# Minibinder mutations against a Brevundimonas DUF995 domain-containing protein

Target sequence: MRTAVLIAVMLAAPLGAQASDRGRGVEAMQATFGNTVVSHYPNGNWVKHWFDRDGAYRALFSDGRRLTARWAQEDDKICLNEIRPRMIISRFCTPYIEVSVGETWSGRDPLGRRVRNELVAGR

Starting binder, the first reference: MIKTFKFKDLTIEFDLNPVDDDVEFFIFFISLPFTIAERKMTEEQAEEMRKQFREALKEALEEMKELNQ

Predicted complex (target, then binder):
């Protein structure tokens, strides 16, 4: 009886590879919900990013400008769509990563700038 | 009309329909994908990406201006 329930649960799950791939980005993003990603640029500028569980994305730039979008997992990537204000970039996709509150990590933007990022508790 | 730029796991789409012009705002925005994705890029790969992205952006802006004439 309990063994049959476990088998049924596994069979009722979405196709494993497809479901696993499609859900991985949302699971990776869990630590960001309710918290803030801060990106630091070499010249002292910064960007704060907020990802909401319902798919809303907001950013605040150090010069006071704001941007909104809808984020979603698409295949093995996280994509921003419906970017406002409208600008020439209409969609932006990258692979996701998993981070915890208090972690820092580095990356490069398309212009080759090295950016230092951190996940900070709280909005 | 949509133009697409790809480099490694990065995808950017340009929408060439008339839009608000704030290229400086765009420059600050594009950092997010690298906080998530591009942590292991070499200096040579970063320089190559920069050159390709600059060219793709230039072409997209030029084509967008032609569409507005």

All structures and changes in binding here come from computation, not measurement.

## Round 1: Leu32 to Lys

Binder Leu32, in helix 1, rests against target His49. With Lys there, predicted affinity is far lower, and the binder cannot be placed reliably. The site probably prefers a nonpolar side chain to a charge.

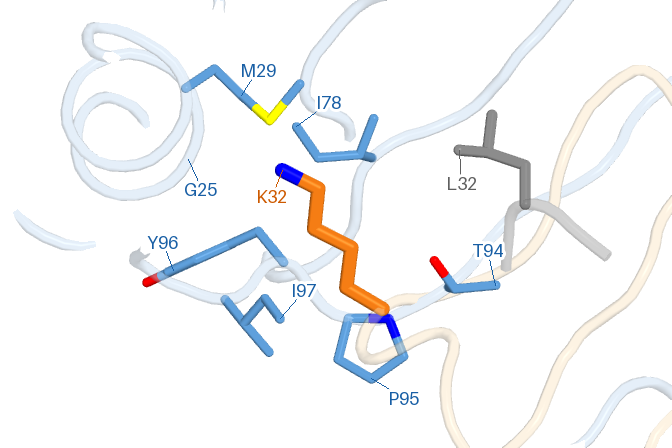
Leu32 to Lys overlaid on the reference pose, with the old side chain gray, the new one orange, and target residues including Pro95 and Ile97 blue. Only one of the repeated predictions is pictured each time, with dashes for its possible hydrogen bonds; the discussion ignores those that don't recur across predictions.

## Round 2: Asp9 to Val and Glu43 to Trp

Binder loop residue Asp9 touches target Pro95 and makes a backbone hydrogen bond to Lys77, while Glu43 in helix 2 forms a salt bridge with target Arg108. The pair of mutations is computed to be strongly unfavorable. No dependable pose emerges; losing the salt bridge may contribute, but neither mutation is tested alone.

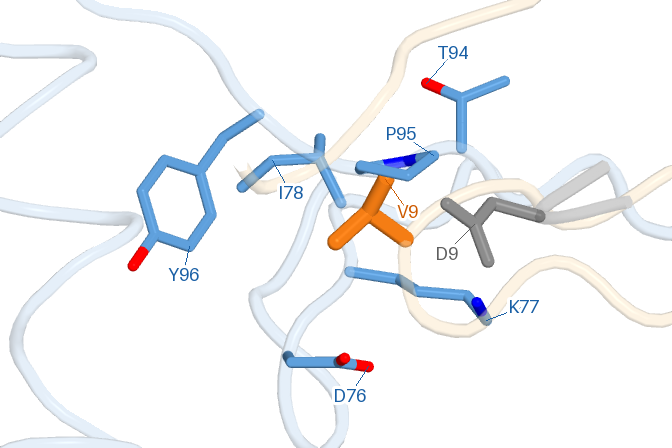
Asp9 to Val overlaid on the reference pose, near target Lys77 and Pro95.

## Round 3: Glu13 to Ser and Phe28 to Ile

Glu13, in binder strand 2, pairs with the backbone of target Ser90 and Arg91 and forms a salt bridge with the latter. Binder Phe28 in helix 1 only grazes target Tyr41 and Asn45. Together the mutations are predicted to diminish binding greatly, leaving the pose uncertain. Ser cannot keep the salt bridge, a plausible cause, though Ile may share responsibility.

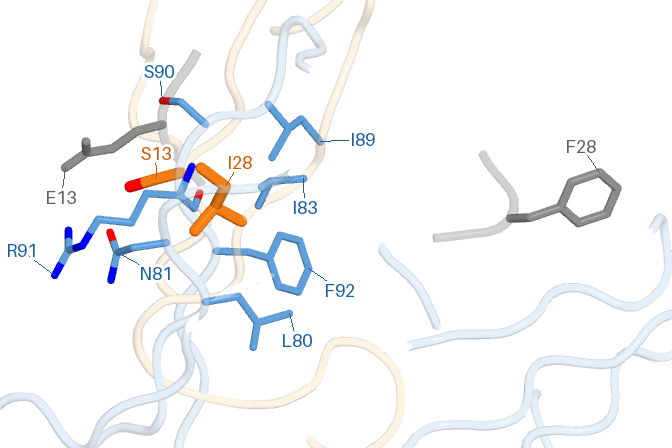
Glu13 to Ser and Phe28 to Ile overlaid on the reference pose, with target Ser90 and Arg91.

## Round 4: Met64 to Ser

Met64, in binder helix 2, lies against target Ile88. Predicted affinity is higher with Ser, and this variant becomes the reference.

Ser64 hardly reaches Ile88, so the benefit seems indirect. Binder Ile27, Phe28 and Ser31 gain contact with target Pro110, Tyr41 and Asp109, respectively, while binder Leu10 and Ile12 lose some packing.

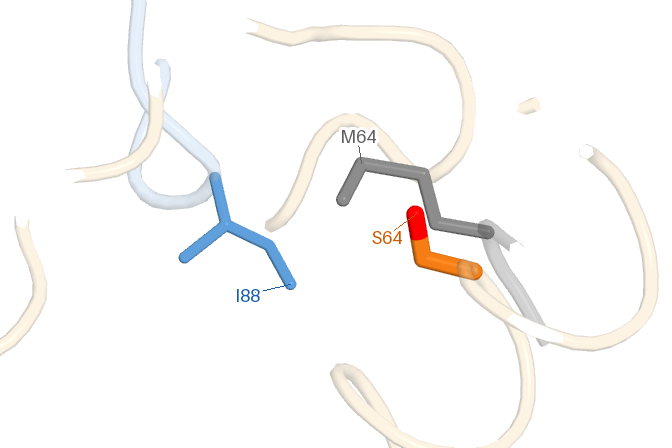
Met64 to Ser beside target Ile88.

## Round 5: Arg54 to Gly

In helix 2, binder Arg54 hydrogen-bonds to the backbone of target Pro110 and leans on Leu111. Gly is computed to be unfavorable, so Arg stays. The position loses steady contact, the pose shifts, and binder Ile27 leaves the same two target residues. The long Arg side chain may help hold the binder against this loop.

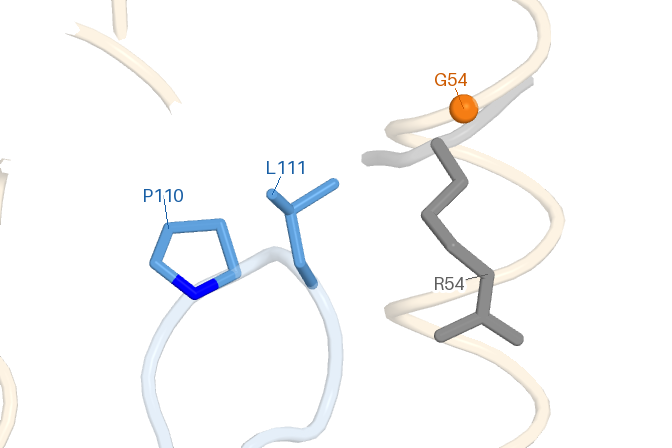
Arg54 to Gly with target Pro110 and Leu111.

## Round 6: Pro18 to Val

Pro18 sits in a binder loop and touches target Met87. Val is predicted to boost binding and joins Ser64 in the reference.

Val18 spans target Arg86, Met87 and Ile88. Binder Asp20 gains packing and a hydrogen bond to the backbone of Ile88, and binder Phe29 meets target Phe61. Removing proline's ring may let the two loops fit more closely.

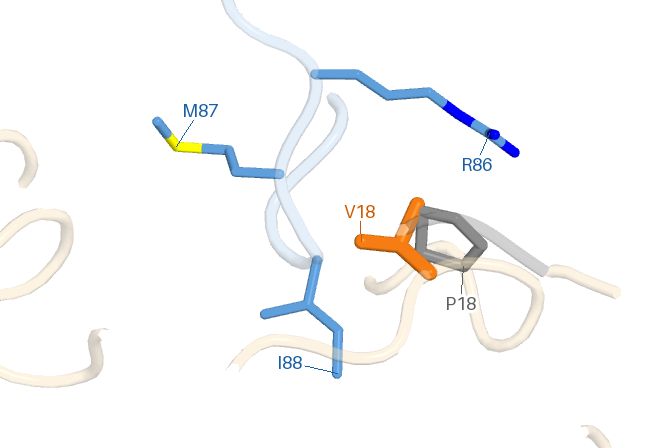
Pro18 to Val with target Arg86, Met87 and Ile88.

## Round 7: Phe25 to Asp

Binder Phe25, in helix 1, nestles among target Phe61, Arg65, Leu67 and Met87. Predicted affinity is about the same with Asp, and the reference stands. Asp25 forms a salt bridge with Arg65, while binder Asp22 loses its own. The new charge pairing may offset the lost aromatic packing.

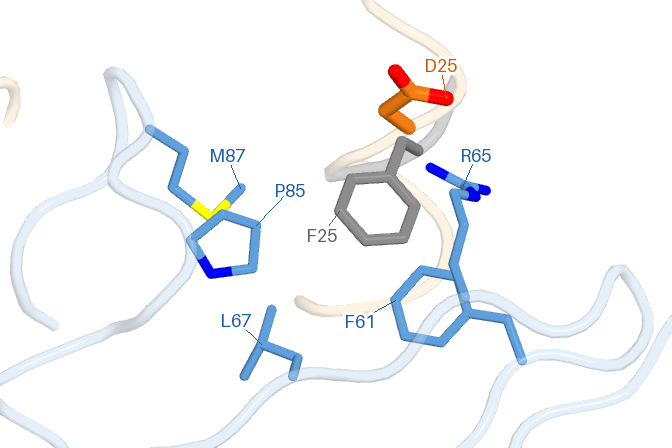
Phe25 to Asp among target Phe61, Arg65, Leu67 and Met87.

## Round 8: Phe28 to Met and Ile30 to Leu

In binder helix 1, Phe28 now contacts target Tyr41, Asn45 and Phe61, with a backbone hydrogen bond to Tyr41. Binder Ile30 touches target Ile89, Phe92 and Pro110. The combination is computed to be favorable, and both mutations enter the reference.

Met28 loses the hydrogen bond but keeps those neighbors and adds target Val47; Leu30 retains Ile89 and Pro110. Binder Ser31 and Thr35 gain contact with target Val115 and Arg108, respectively. Reshaped nonpolar side chains may seat the helix better, although their contributions cannot be separated.

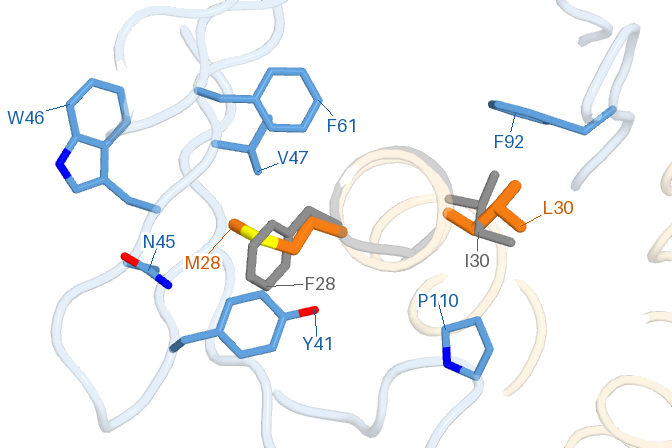
Phe28 to Met and Ile30 to Leu with target Tyr41, Val47, Phe61 and Pro110.

## Round 9: Asp15 to Gln and Phe26 to Gly

Binder Asp15 in strand 2 makes a salt bridge with target Arg86 and pairs with the backbone of Ile88. Binder Phe26 in helix 1 covers target Met87, Ile88 and Ile89. With both replaced, predicted affinity is much lower. Neither new residue holds a contact, and binder Val18 also leaves this target loop, suggesting that its grip depends on one or both original residues.

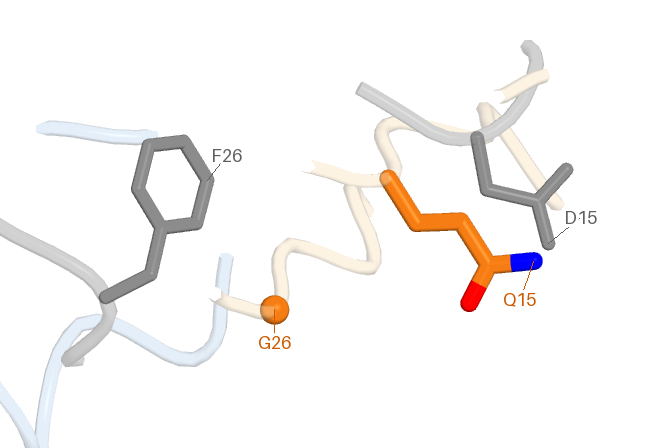
Asp15 to Gln and Phe26 to Gly, with the old binder overlaid on the new pose and no target residue near enough to draw.

## Round 10: Phe34 to Ser

Binder Phe34 in helix 1 rests on target Pro110. Ser is computed to be neutral and is not kept. It touches target Asp109 and Pro110 and hydrogen-bonds to the backbone of Arg108, perhaps compensating for the missing ring.

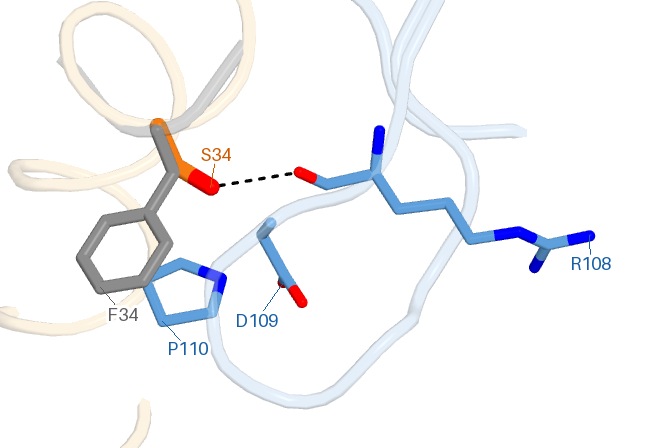
Phe34 to Ser beside target Arg108, Asp109 and Pro110.

## Round 11: Ile36 to Met and Glu38 to Asp

In helix 1, binder Ile36 fits against target Pro95, Ile97 and Trp105, while binder Glu38 touches target Gly107 and hydrogen-bonds to the backbone of Arg108. These mutations are predicted to diminish binding sharply.

In a shifted pose, Met36 pairs with the backbone of target Arg108 and Asp38 forms a salt bridge with target Arg114. These bonds apparently cannot replace the original nonpolar fit, though either mutation could drive the shift.

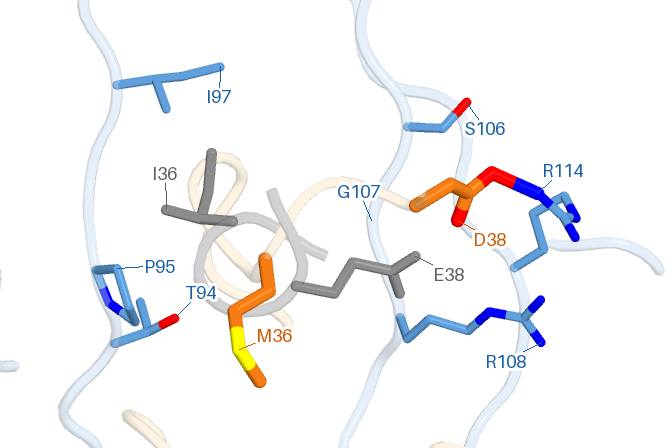
Ile36 to Met and Glu38 to Asp with target Pro95, Ile97, Arg108 and Arg114.

## Round 12: Glu24 to Arg

Binder Glu24, in helix 1, has a salt bridge to target Arg113. Reversing the charge leaves predicted affinity essentially unchanged, and Glu stays. Two positive charges now lie close together, so the bridge probably contributes little, as is common where water screens charges.

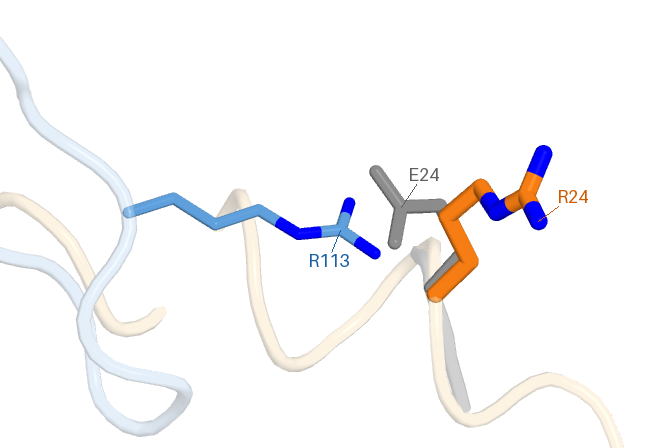
Glu24 to Arg near target Arg113.

## Round 13: Phe25 to Trp

Binder Phe25 contacts target Phe61, Arg65, Leu67 and Met87. The larger Trp is predicted neither to boost nor to diminish binding, so the reference holds. It trades Leu67 for target Pro85. Taken with the Asp result, this suggests a permissive position.

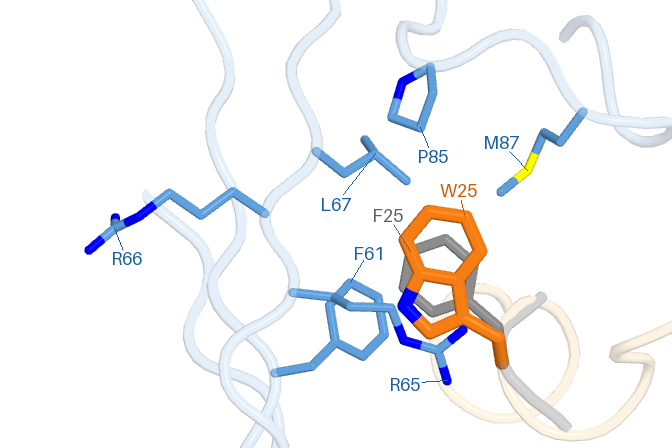
Phe25 to Trp among target Phe61, Arg65, Leu67, Pro85 and Met87.

## Round 14: Ile27 to Val

Binder Ile27 in helix 1 lies on target Pro110 and Leu111. Shortening it to Val makes little computed difference and is not carried forward. Val keeps both contacts and adds target Asp109, so the extra carbon seems dispensable.

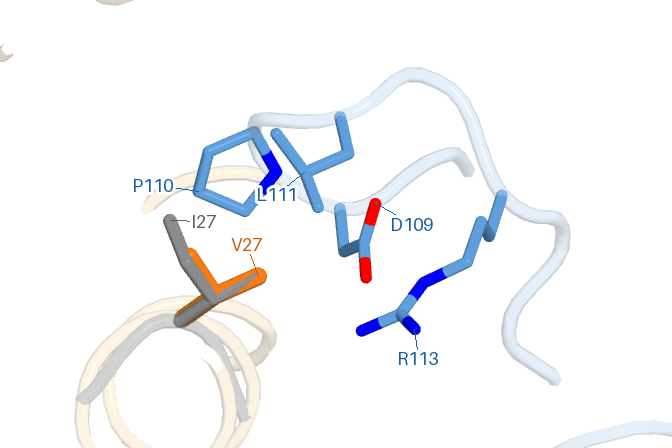
Ile27 to Val with target Asp109, Pro110 and Leu111.

## Round 15: Leu32 to Thr

In the current reference, binder Leu32 sits against target His49, Phe51 and Ile97. Predicted affinity is lower with Thr, so Leu remains. Thr hydrogen-bonds to target Ser39 and His49 but gives up the packing. As with Lys, a polar group appears to be a poor substitute in this largely nonpolar site.

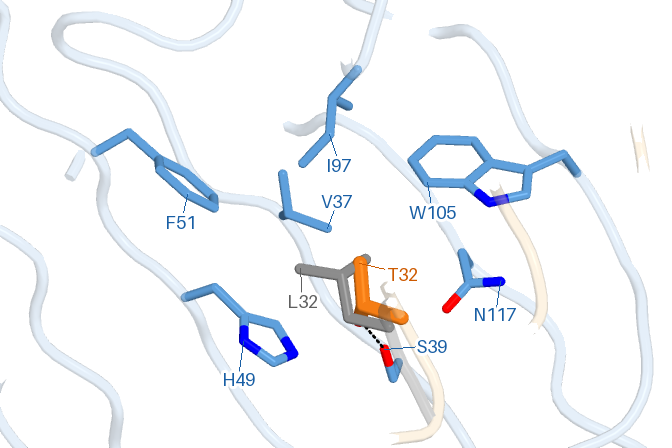
Leu32 to Thr with target Ser39, His49, Phe51 and Ile97.

## Round 16: Asp15 to Trp and Arg39 to Val

Binder Asp15 bonds with target Arg86 and Ile88, while binder Arg39 in helix 1 forms a salt bridge with target Glu103 and lies against Trp105. The double mutation is computed to be highly unfavorable, with no trustworthy pose. Removing two salt bridges is a likely cause, but the cost of each is unknown.

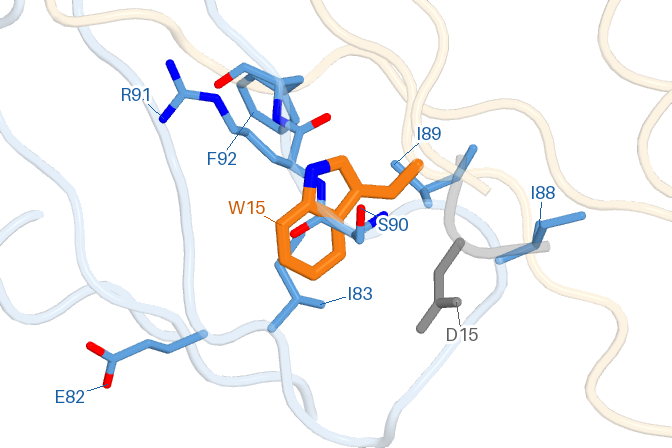
Asp15 to Trp overlaid on the reference pose, near target Ile88, Ile89 and Ser90.

## Round 17: Thr11 to Leu

Binder Thr11 in strand 2 touches target Cys93 and pairs with its backbone. Predicted affinity holds steady with Leu, which is not adopted. Both contacts persist, probably because strand pairing depends mainly on the backbone.

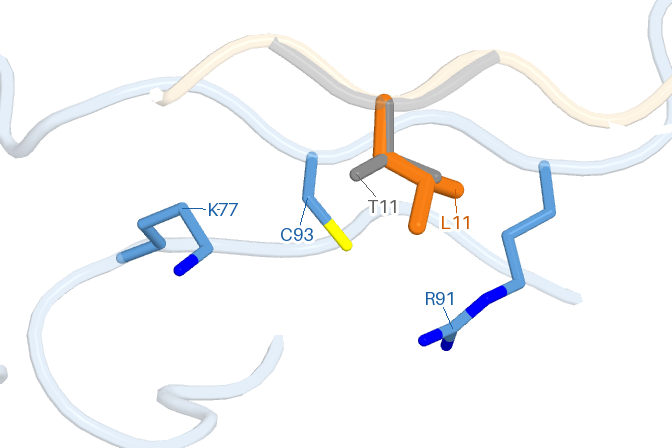
Thr11 to Leu with target Lys77, Arg91 and Cys93.

## Pro18 to Val, Phe28 to Met, Ile30 to Leu and Met64 to Ser

The best design overall is the reference from round 8, which carries these four mutations. Its predicted affinity is far higher than the starting binder's, and its interface is modelled with confidence.

Final sequence: MIKTFKFKDLTIEFDLNVVDDDVEFFIMFLSLPFTIAERKMTEEQAEEMRKQFREALKEALEESKELNQ

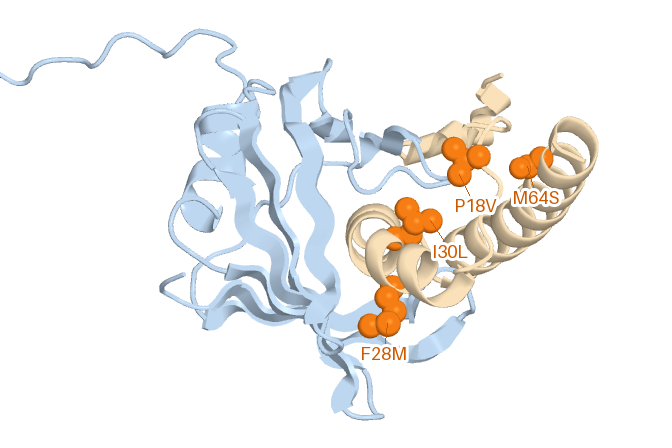
The final complex, with the target pale blue, the binder pale orange and side chains that differ from the start as orange spheres.

## What the predictions favor

The predictions favor a binder whose helix 1 presents nonpolar side chains. Leu32, against target His49, Phe51 and Ile97, has the clearest support. Met28 and Leu30 are favored as a pair, while Phe26 and Ile36 are supported only by double mutations. Binder Phe29 is extensively packed but untested.

Binder strand 2 pairs with the target backbone through positions 11, 13 and 15. Acidic Glu13 and Asp15, facing target Arg91 and Arg86, look worth keeping, though neither is changed alone. Elsewhere on the binder, the models prefer nonpolar Val at 18, small Ser at 64 and a long, hydrogen-bonding Arg at 54.

Binder positions 11, 24, 25, 27 and 34 tolerate the side chains tried. The predictions argue against charged or polar residues at 32, Gly at 54, and the paired mutations that remove salt bridges or disturb the packing at 26 and 36.